The binder covers a largely helical patch of a DUF6876 domain-containing protein, where aromatic and aliphatic side chains lie among a few charged ones, with strands and loops completing the surface. The binder is a nanobody of 125 residues. All structures and outcomes here are computed rather than measured, with each mutation judged by how the predicted interface responds.

Target sequence, which may be one domain of the protein: MEEFRLNSTYEFNQFAGGSESVYKYTFGIRITEGIKYLADTYECYWLLDLICIHSREIKYTQEFQVWILKRVKGNHFKLSVEDGNKNVIKEIDIRFSDFKADLVHVWLENEVIHLPNEH

Starting nanobody: EVQLVESGGGLVQAGGSLRLFCAASGFTFDEYAMAWLRQAPGKRREWVAYIRLAGYKHYADSVRDRFTISRDNAKNTVSLQMNSLKPEDTAIYFCAAFSGVEPPRNLRDEYFDHWGQGTQVTVSS

A model of the two together, with the target as the first chain:
Amino acid sequence: MEEFRLNSTYEFNQFAGGSESVYKYTFGIRITEGIKYLADTYECYWLLDLICIHSREIKYTQEFQVWILKRVKGNHFKLSVEDGNKNVIKEIDIRFSDFKADLVHVWLENEVIHLPNEH
Amino acid sequence: EVQLVESGGGLVQAGGSLRLFCAASGFTFDEYAMAWLRQAPGKRREWVAYIRLAGYKHYADSVRDRFTISRDNAKNTVSLQMNSLKPEDTAIYFCAAFSGVEPPRNLRDEYFDHWGQGTQVTVSS
Repeated sequence: MEEFRLNSTYEFNQFAGGSESVYKYTFGIRITEGIKYLADTYECYWLLDLICIHSREIKYTQEFQVWILKRVKGNHFKLSVEDGNKNVIKEIDIRFSDFKADLVHVWLENEVIHLPNEH
Repeated sequence: EVQLVESGGGLVQAGGSLRLFCAASGFTFDEYAMAWLRQAPGKRREWVAYIRLAGYKHYADSVRDRFTISRDNAKNTVSLQMNSLKPEDTAIYFCAAFSGVEPPRNLRDEYFDHWGQGTQVTVSS
């Protein structure tokens, strides 16, 4: 059974090369058009909320953060943050979600959450 | 101690308006999504509206365009403006908080971390 890797789907190619607009979100963080599309389409504003909440704990030591949501089994997921060198800094257990994909990466840098292909 | 305290309920004629308020204390309010649920006599509790941390709002179909949820993080309050009230809106209205993951349309009671005791709304015909 193939893993559903959300970032690799063709629907996100429209955001490649960056976003000219950002939207205010919360805790001083903004989101790109690609992230708004992700959250609207896959009903995952809860993911953005968790990122905003937990990113504050590491922002002074990690300006570039790679956030990864990965299905462990069934409806269990793990949300982790890495430093861009594949060193895991923090992991959060997600005991239940009906999120449709098995894997998605989003980046947080300069207080903007964006897709990897948006730079 | 965590507390959610609802107010603003009462008796109103059909077609009228009420505004409910929920005051929160004892937890970090701006890290929680807030919801209003209601329970009519003899019926199961149902969600009515919720508002996420950044202000994204969601409404049950039965109240869409009539009710407006809002939050004030400076005052730790959430409110529900209810317009064009109908007798079927008669219920006990509960304020609740959730901080975890949930699907938007599947807001089961077990997903809520904190609950108020409720305020009665009665809409007369």

The helical part of the target's site includes Y45, W46, D49, L50, I53, H54 and R56. Strands supply Y25, T26 and I92 to I94, and loops add F27, E43, F96 and S97.

In the starting binder's CDR1, D30 rests on target F27 and E31 forms a salt bridge with target R56. In CDR2, R52 lies against target Y45 and W46 and pairs with D49, L53 meets target F27, D49 and I53, A54 touches target Y25, and Y56 sits against target Y25 and Y45. From CDR3, V101 reaches target L50 and I94. This sequence is the first baseline, meaning the best design so far, from which each new design is made and against which it is compared. All mutations are in the binder.

Y56R gives a large predicted loss. The tyrosine lies against the rings of target Y25 and Y45, and with arginine in its place the binder can no longer be placed reliably. A flexible, charged side chain is probably a poor substitute for a flat ring in this aromatic corner.

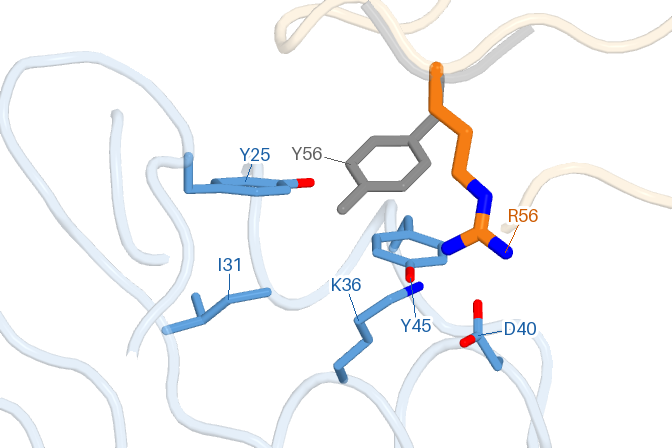
Y56R is overlaid on the earlier pose near target Y25 and Y45, with the old side chain in gray, the new one in orange and target residues in blue. These views use one predicted model apiece and draw its polar contacts as dashes; the description keeps to bonds found in a majority of the models.

With R52Y/H58N/P103T, the modelled interaction gets weaker. Binder Y52 still touches target W46 but gives up the arginine's contact with Y45 and its salt bridge to D49. Binder position 58 has no stable contact before or after, while T103 gains packing and a hydrogen bond with target D98. The missing charge pair is a plausible cause, although the three mutations are not separated.

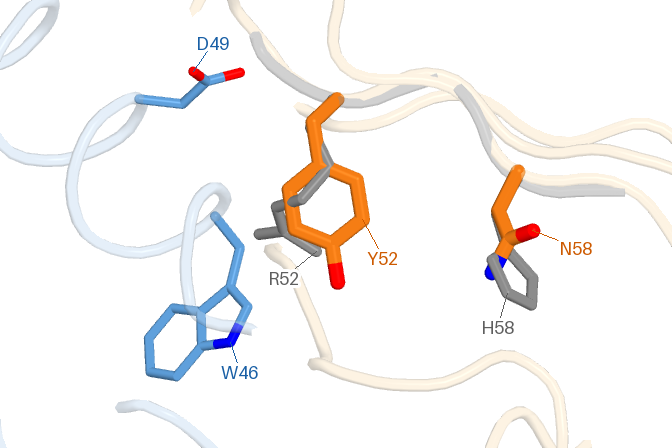
R52Y and H58N are shown with target W46 and D49, the old binder laid onto the new pose.

L53D makes the modelled interaction much weaker. Leucine sits among target F27, D49 and I53, whereas the aspartate variant has no dependable pose. The mutation would put a negative charge beside hydrophobic groups and another carboxylate, so lost packing and repulsion may both contribute.

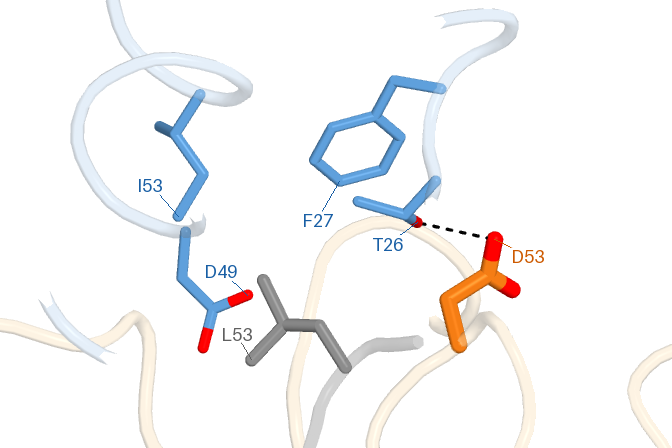
L53D is shown among target T26, F27, D49 and I53.

Y56R/V101Y/P103W brings a large predicted loss. In the baseline, binder Y56 meets target Y25 and Y45, V101 meets target L50 and I94, and P103 has no regular partner. The new complex is too uncertain to assign contacts. Because Y56R is very damaging alone, this design says little about the two CDR3 mutations.

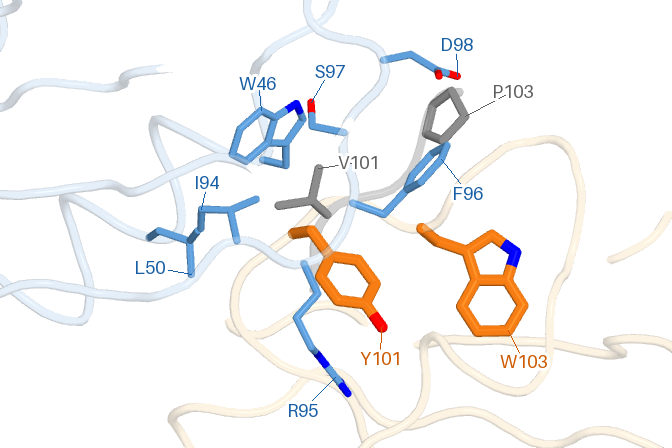
V101Y and P103W appear beside target W46, L50 and the stretch from I94 to D98.

The modelled interaction is also far weaker with L53F/Y56F/Y111H, and no trustworthy pose emerges. Phenylalanine at binder position 53 adds bulk where leucine fits against target F27, D49 and I53. At position 56 it keeps the ring that faces the target's tyrosines but removes the hydroxyl. Either could matter, as could an indirect effect of replacing binder Y111, which has no consistent target contact.

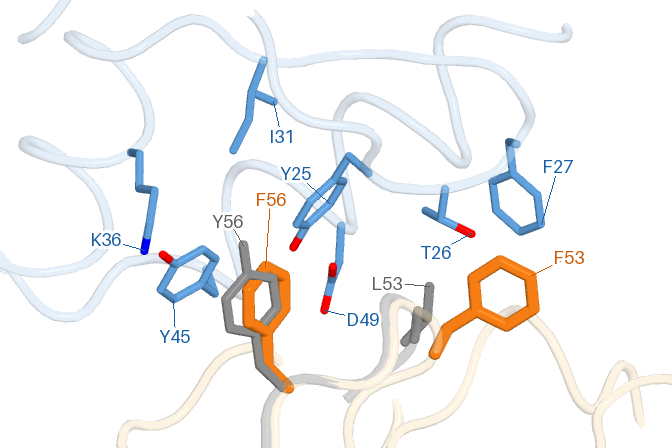
Y56F and L53F are overlaid on the earlier pose near target Y25, F27, Y45 and D49.

Y56L on its own produces a large predicted loss. The packing against target Y25 and Y45 gives way to an unresolved binding mode. Since leucine and arginine both fare badly here, neither hydrophobicity nor length seems sufficient, and the site probably favors the shape of tyrosine.

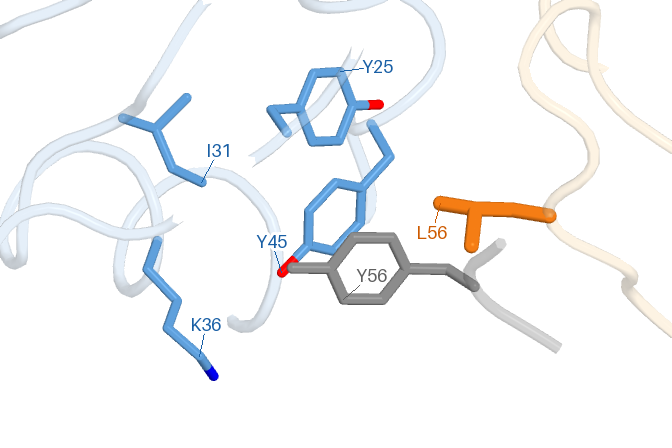
Y56L is shown with target Y25, I31, K36 and Y45.

G100P/V101Y/P103T gives a predicted gain and becomes the baseline. Binder P100 rests on target I53, where glycine had no lasting contact. Y101 keeps the contact with target L50, trades I94 for I92 and forms a hydrogen bond to H54. T103, replacing an unengaged proline, lies against target W46 and hydrogen-bonds to the backbone of F96. Proline may also stiffen the loop, while tyrosine and threonine each combine a packing surface with a hydroxyl. All three make new contacts, so the credit belongs to the set.

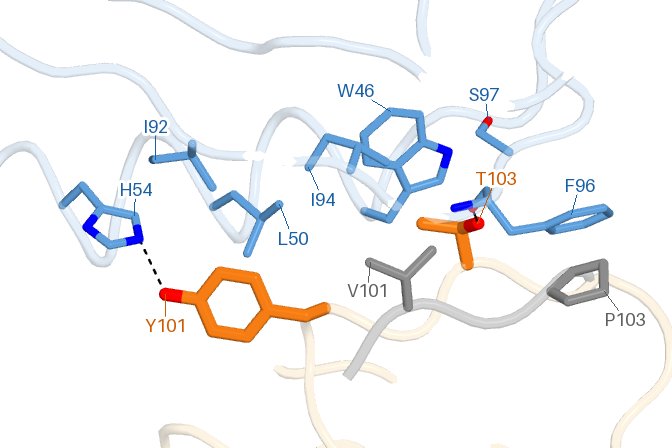
V101Y and P103T are shown near target W46, L50, H54, I92 and F96, the old binder laid onto the new pose.

Against this baseline, D30K/E31R/Y101T is a large predicted loss, and the binder's placement becomes uncertain. Binder D30 had touched target F27, and E31 had paired with target R56, which would now face a positive charge. Threonine at binder position 101 is probably too short to span target L50, I92 and H54 as tyrosine does. Charge reversal and lost reach are both reasonable explanations.

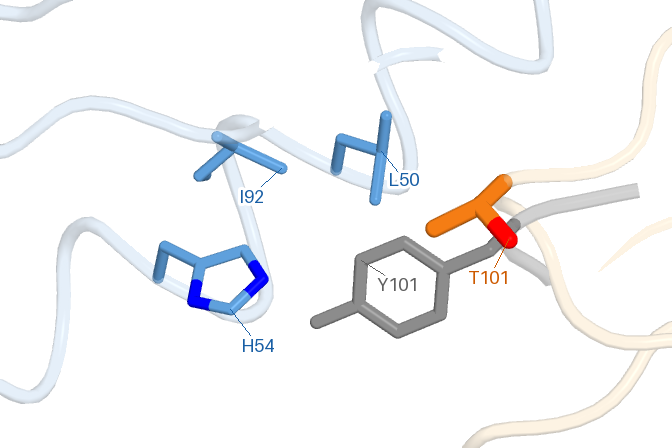
Y101T is shown beside target L50, H54 and I92.

A54L/Y101E/R105K greatly weakens the modelled interaction, leaving no reliable complex to inspect. Leucine may crowd the space where binder A54 meets target Y25 and T26, and glutamate puts a charge where the Y101 ring covers target L50 and I92. Binder R105 forms salt bridges with target E43 and D98 in the baseline, and lysine keeps its charge but changes its geometry. The individual costs cannot be told apart.

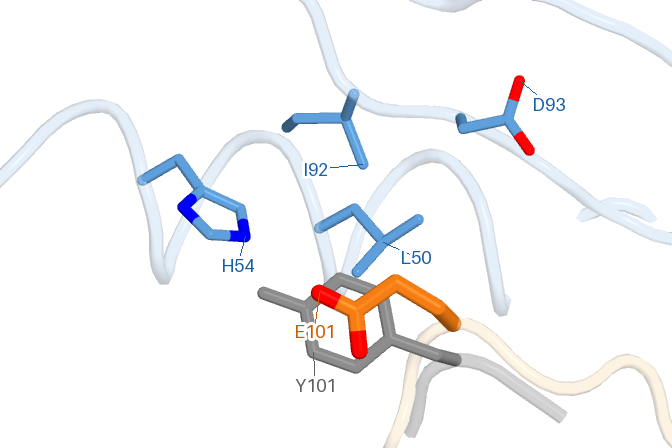
Y101E appears with target L50, H54, I92 and D93.

For E31Y/Y101I/T103W, the result is a large predicted loss with no settled pose. The mutations remove the binder's charged partner for target R56, the tyrosine that bonds to target H54 and the threonine that bonds to the backbone of target F96. Tryptophan may also be too bulky beside target W46. As a group, these more hydrophobic side chains seem unable to replace the specific polar contacts.

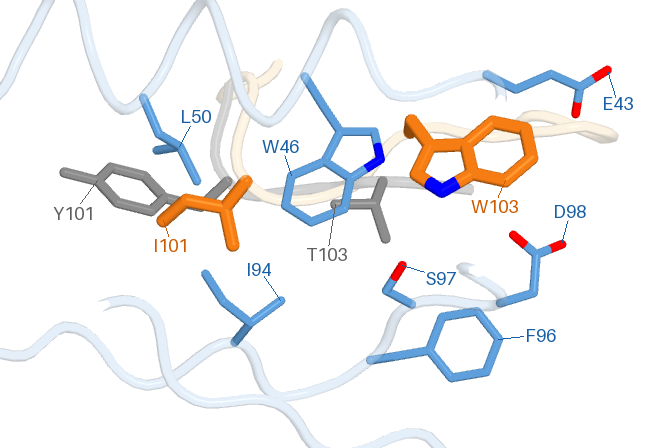
Y101I and T103W are shown near target W46, L50, I94 and F96.

A54G/P100A/T103P makes the modelled interaction weaker. Binder G54 only grazes target Y25, T26 and D49, where alanine had rested on the first two. A100 likewise only brushes the helix around target I53, on which proline had sat. P103 touches target W46 and I94 but lacks the threonine's hydrogen bond to F96. Elsewhere, binder R52 gains packing on target Y45 and D49, while Y101 loses its bond to target H54 and R105 its salt bridge to target E43. The pattern suggests that CDR3 is less well seated overall.

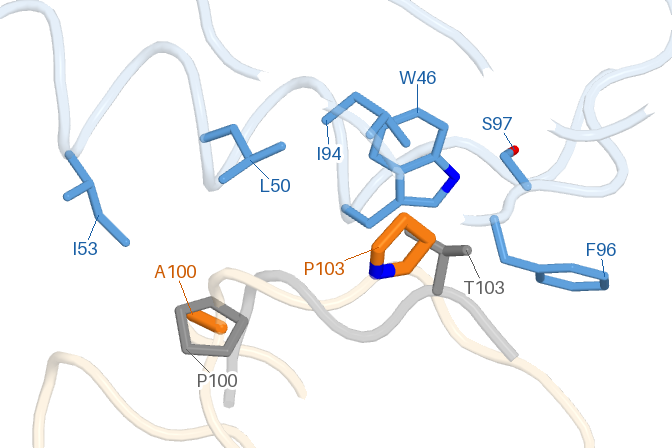
T103P and P100A appear with target W46, L50, I53, I94 and F96.

With L53V/A54G/N106T the modelled interaction gets stronger, and all three mutations are carried forward. Binder V53 keeps the contacts with target D49 and I53 and recovers F27, which leucine no longer reached in the preceding baseline. G54 exchanges the alanine's packing on target Y25 and T26 for a backbone hydrogen bond to D49. Binder position 106 remains without a steady partner. In CDR1, D30 gains a salt bridge with target R56 and E31 settles against target I53. Smaller side chains may let CDR2 approach more closely, although A54G also appears in the previous, weaker design and cannot be called beneficial by itself.

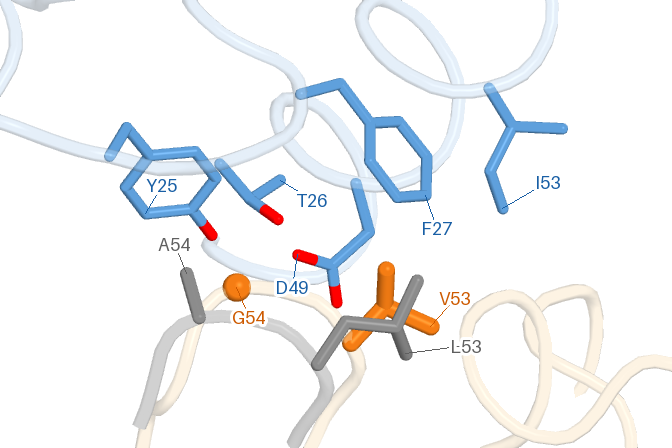
L53V and A54G are shown among target Y25, T26, F27, D49 and I53.

E102V yields a predicted gain and joins the baseline. The glutamate had no persistent contact, the valine only skims target W46, and binder D30 loses its salt bridge to target R56. The contacts do not explain this gain.

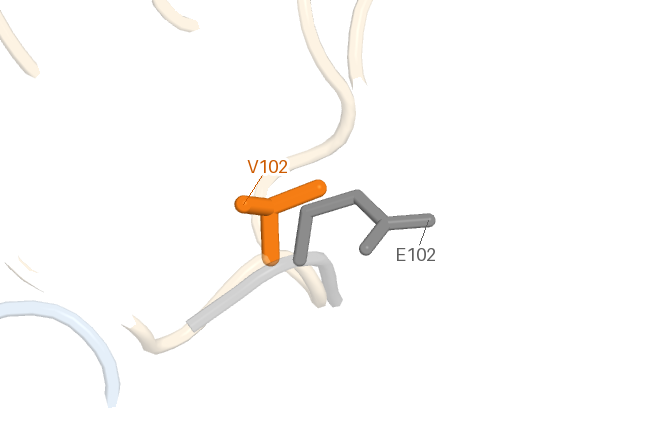
E102V is shown alone, with no target residue near enough to be drawn.

R52L/Y101D/T103P causes a large predicted loss. Binder L52 lies against target Y45 and W46 but cannot pair with D49. D101 makes only glancing contacts in place of the tyrosine's packing and hydrogen bond. P103 touches target F96 and S97 but loses W46 and the bond to the F96 backbone. Binder P100 and P104 also come away from target I53 and F96, respectively. A new backbone hydrogen bond from binder V53 to target D49 and a salt bridge from R105 to target D98 apparently do not compensate.

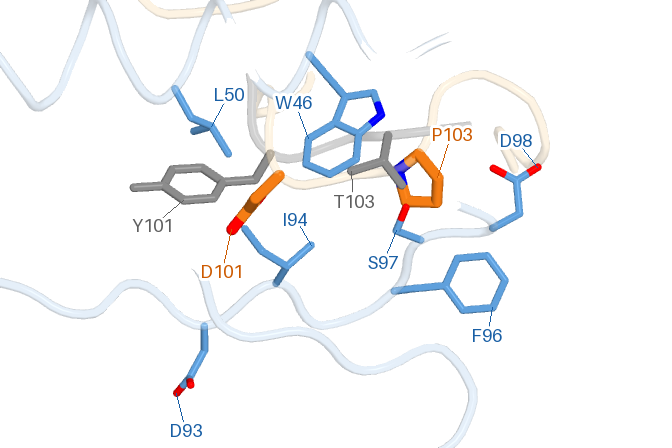
Y101D and T103P appear near target W46, L50, I94, F96 and S97.

After the single mutation G54T, the modelled interaction is much weaker. Threonine touches target Y25, T26 and D49, but the glycine's backbone hydrogen bond to D49 disappears. Binder V53 loses target F27 and D49, and binder D30 also leaves F27, even as Y101 picks up packing on target I94 and backbone bonds with R95 and F96. A branched side chain here seems to push CDR2 out of position and shift the rest of the interface.

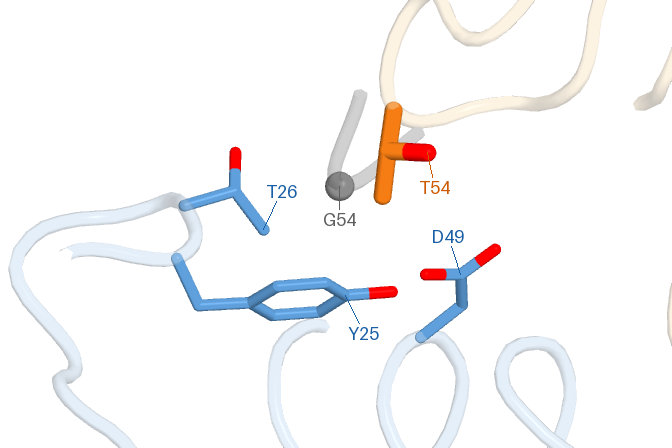
G54T is shown with target Y25, T26 and D49.

V53Y/P100Q/Y101F leads to a large predicted loss. Binder Y53 retains target F27 and I53 but not D49, and Q100 scarcely reaches target L50 and I53, which proline had covered. F101 lies against target L50, H54, I92 and I94 and makes a backbone bond with R95, but has no hydroxyl to offer H54. Binder G54, V102 and T103 find new interactions with target T26, R95 and F96, respectively, while D30, E31 and T103 lose their packing on target F27, I53 and S97. The added contacts may reflect a displaced binder rather than a better fit, and no single mutation can be blamed.

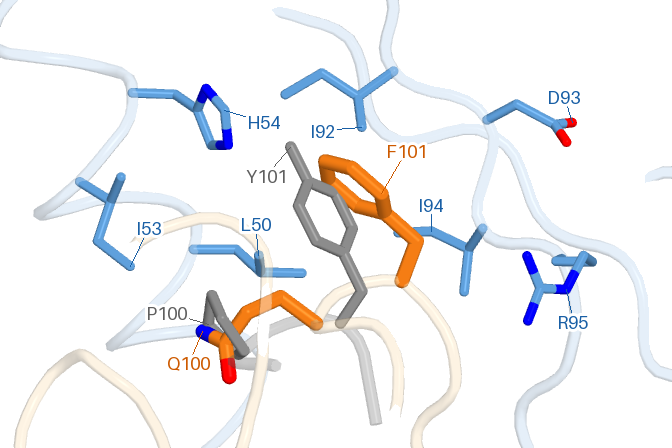
Y101F and P100Q are shown near target L50, I53, H54 and I92 to R95.

R52Y alone makes the modelled interaction far weaker. Tyrosine keeps the contact with target W46 and adds Y45, but the salt bridge to D49 is gone. Although binder V53 gains a backbone bond to that aspartate, P100 loses target I53 and Y101 loses target H54 and I92. Both tyrosine and leucine at binder position 52 preserve some packing on the target's aromatics, which points to the arginine's charge pair as the missing feature.

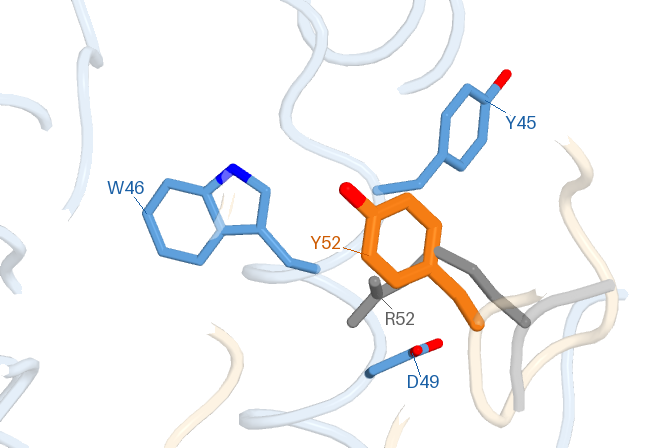
R52Y appears beside target Y45, W46 and D49.

D30S/V53L/G54L results in a large predicted loss, with no credible docking arrangement. In the baseline, binder D30 touches target F27, V53 fits against target F27, D49 and I53, and the G54 backbone bonds to target D49. Leucine at position 53 is compatible with the earlier baselines, so crowding at 54 is the likelier cause. That would agree with G54T, though this design does not isolate it.

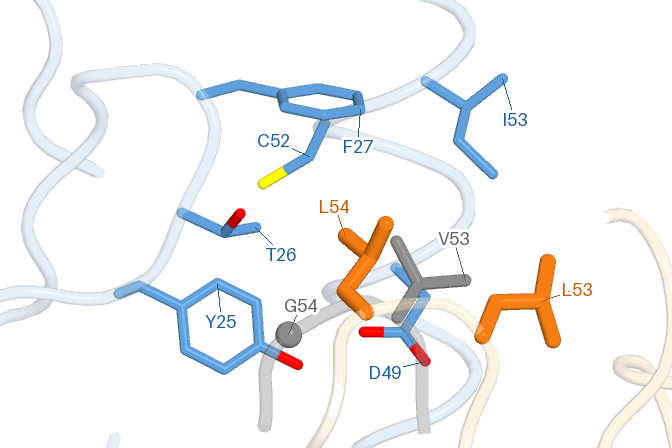
G54L and V53L are shown among target Y25, T26, F27, D49 and I53.

The best design overall is the baseline established by E102V, which carries L53V/A54G/G100P/V101Y/E102V/P103T/N106T. It shows a large predicted gain over the starting nanobody, and its interface is modelled with confidence.

Its sequence: EVQLVESGGGLVQAGGSLRLFCAASGFTFDEYAMAWLRQAPGKRREWVAYIRVGGYKHYADSVRDRFTISRDNAKNTVSLQMNSLKPEDTAIYFCAAFSPYVTPRTLRDEYFDHWGQGTQVTVSS

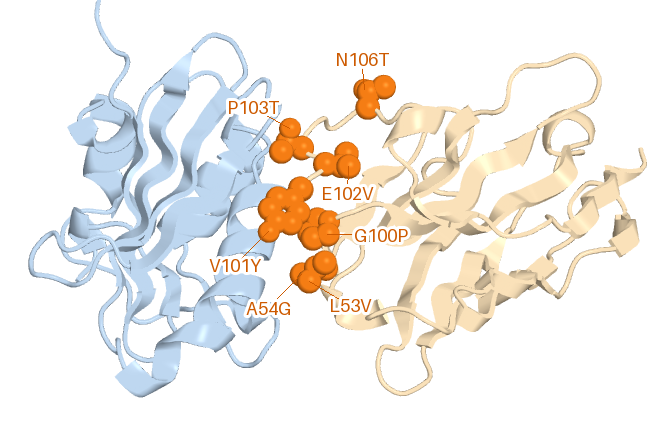
The whole final complex is shown with the target in pale blue, the binder in pale orange and the side chains that differ from the start as orange spheres.

The predictions favor a binder whose CDR2 fits closely around target D49. That means arginine at position 52 to pair with it and lie against target W46, a compact hydrophobic residue such as valine at 53 for target F27 and I53, and very little side chain at 54, where glycine bonds to the aspartate through its backbone. Tyrosine at binder position 56 covers target Y45. Single mutations show that each of these four positions is sensitive.

In CDR3 the evidence comes mostly from combined mutations. It favors proline at 100 against target L50 and I53, tyrosine at 101 to cover target L50 and I92 while bonding to H54, and threonine at 103 to meet target W46, S97 and the F96 backbone. Valine is preferred to glutamate at 102, for reasons that remain unclear. Around this core, binder D30 and E31 rest on target F27 and I53, P104 touches target F96, and R105 pairs with target E43.

The predictions argue against removing the positive charge at binder position 52, placing an acid at 53, adding bulk at 54 or replacing the tyrosine at 56. More tentatively, they disfavor aromatics at 53, short or acidic residues at 101, proline or tryptophan at 103, and positive charges at 30 and 31. Extra contacts are not enough for a predicted gain on this surface when they come at the expense of the fit around target D49 and the neighboring helical residues.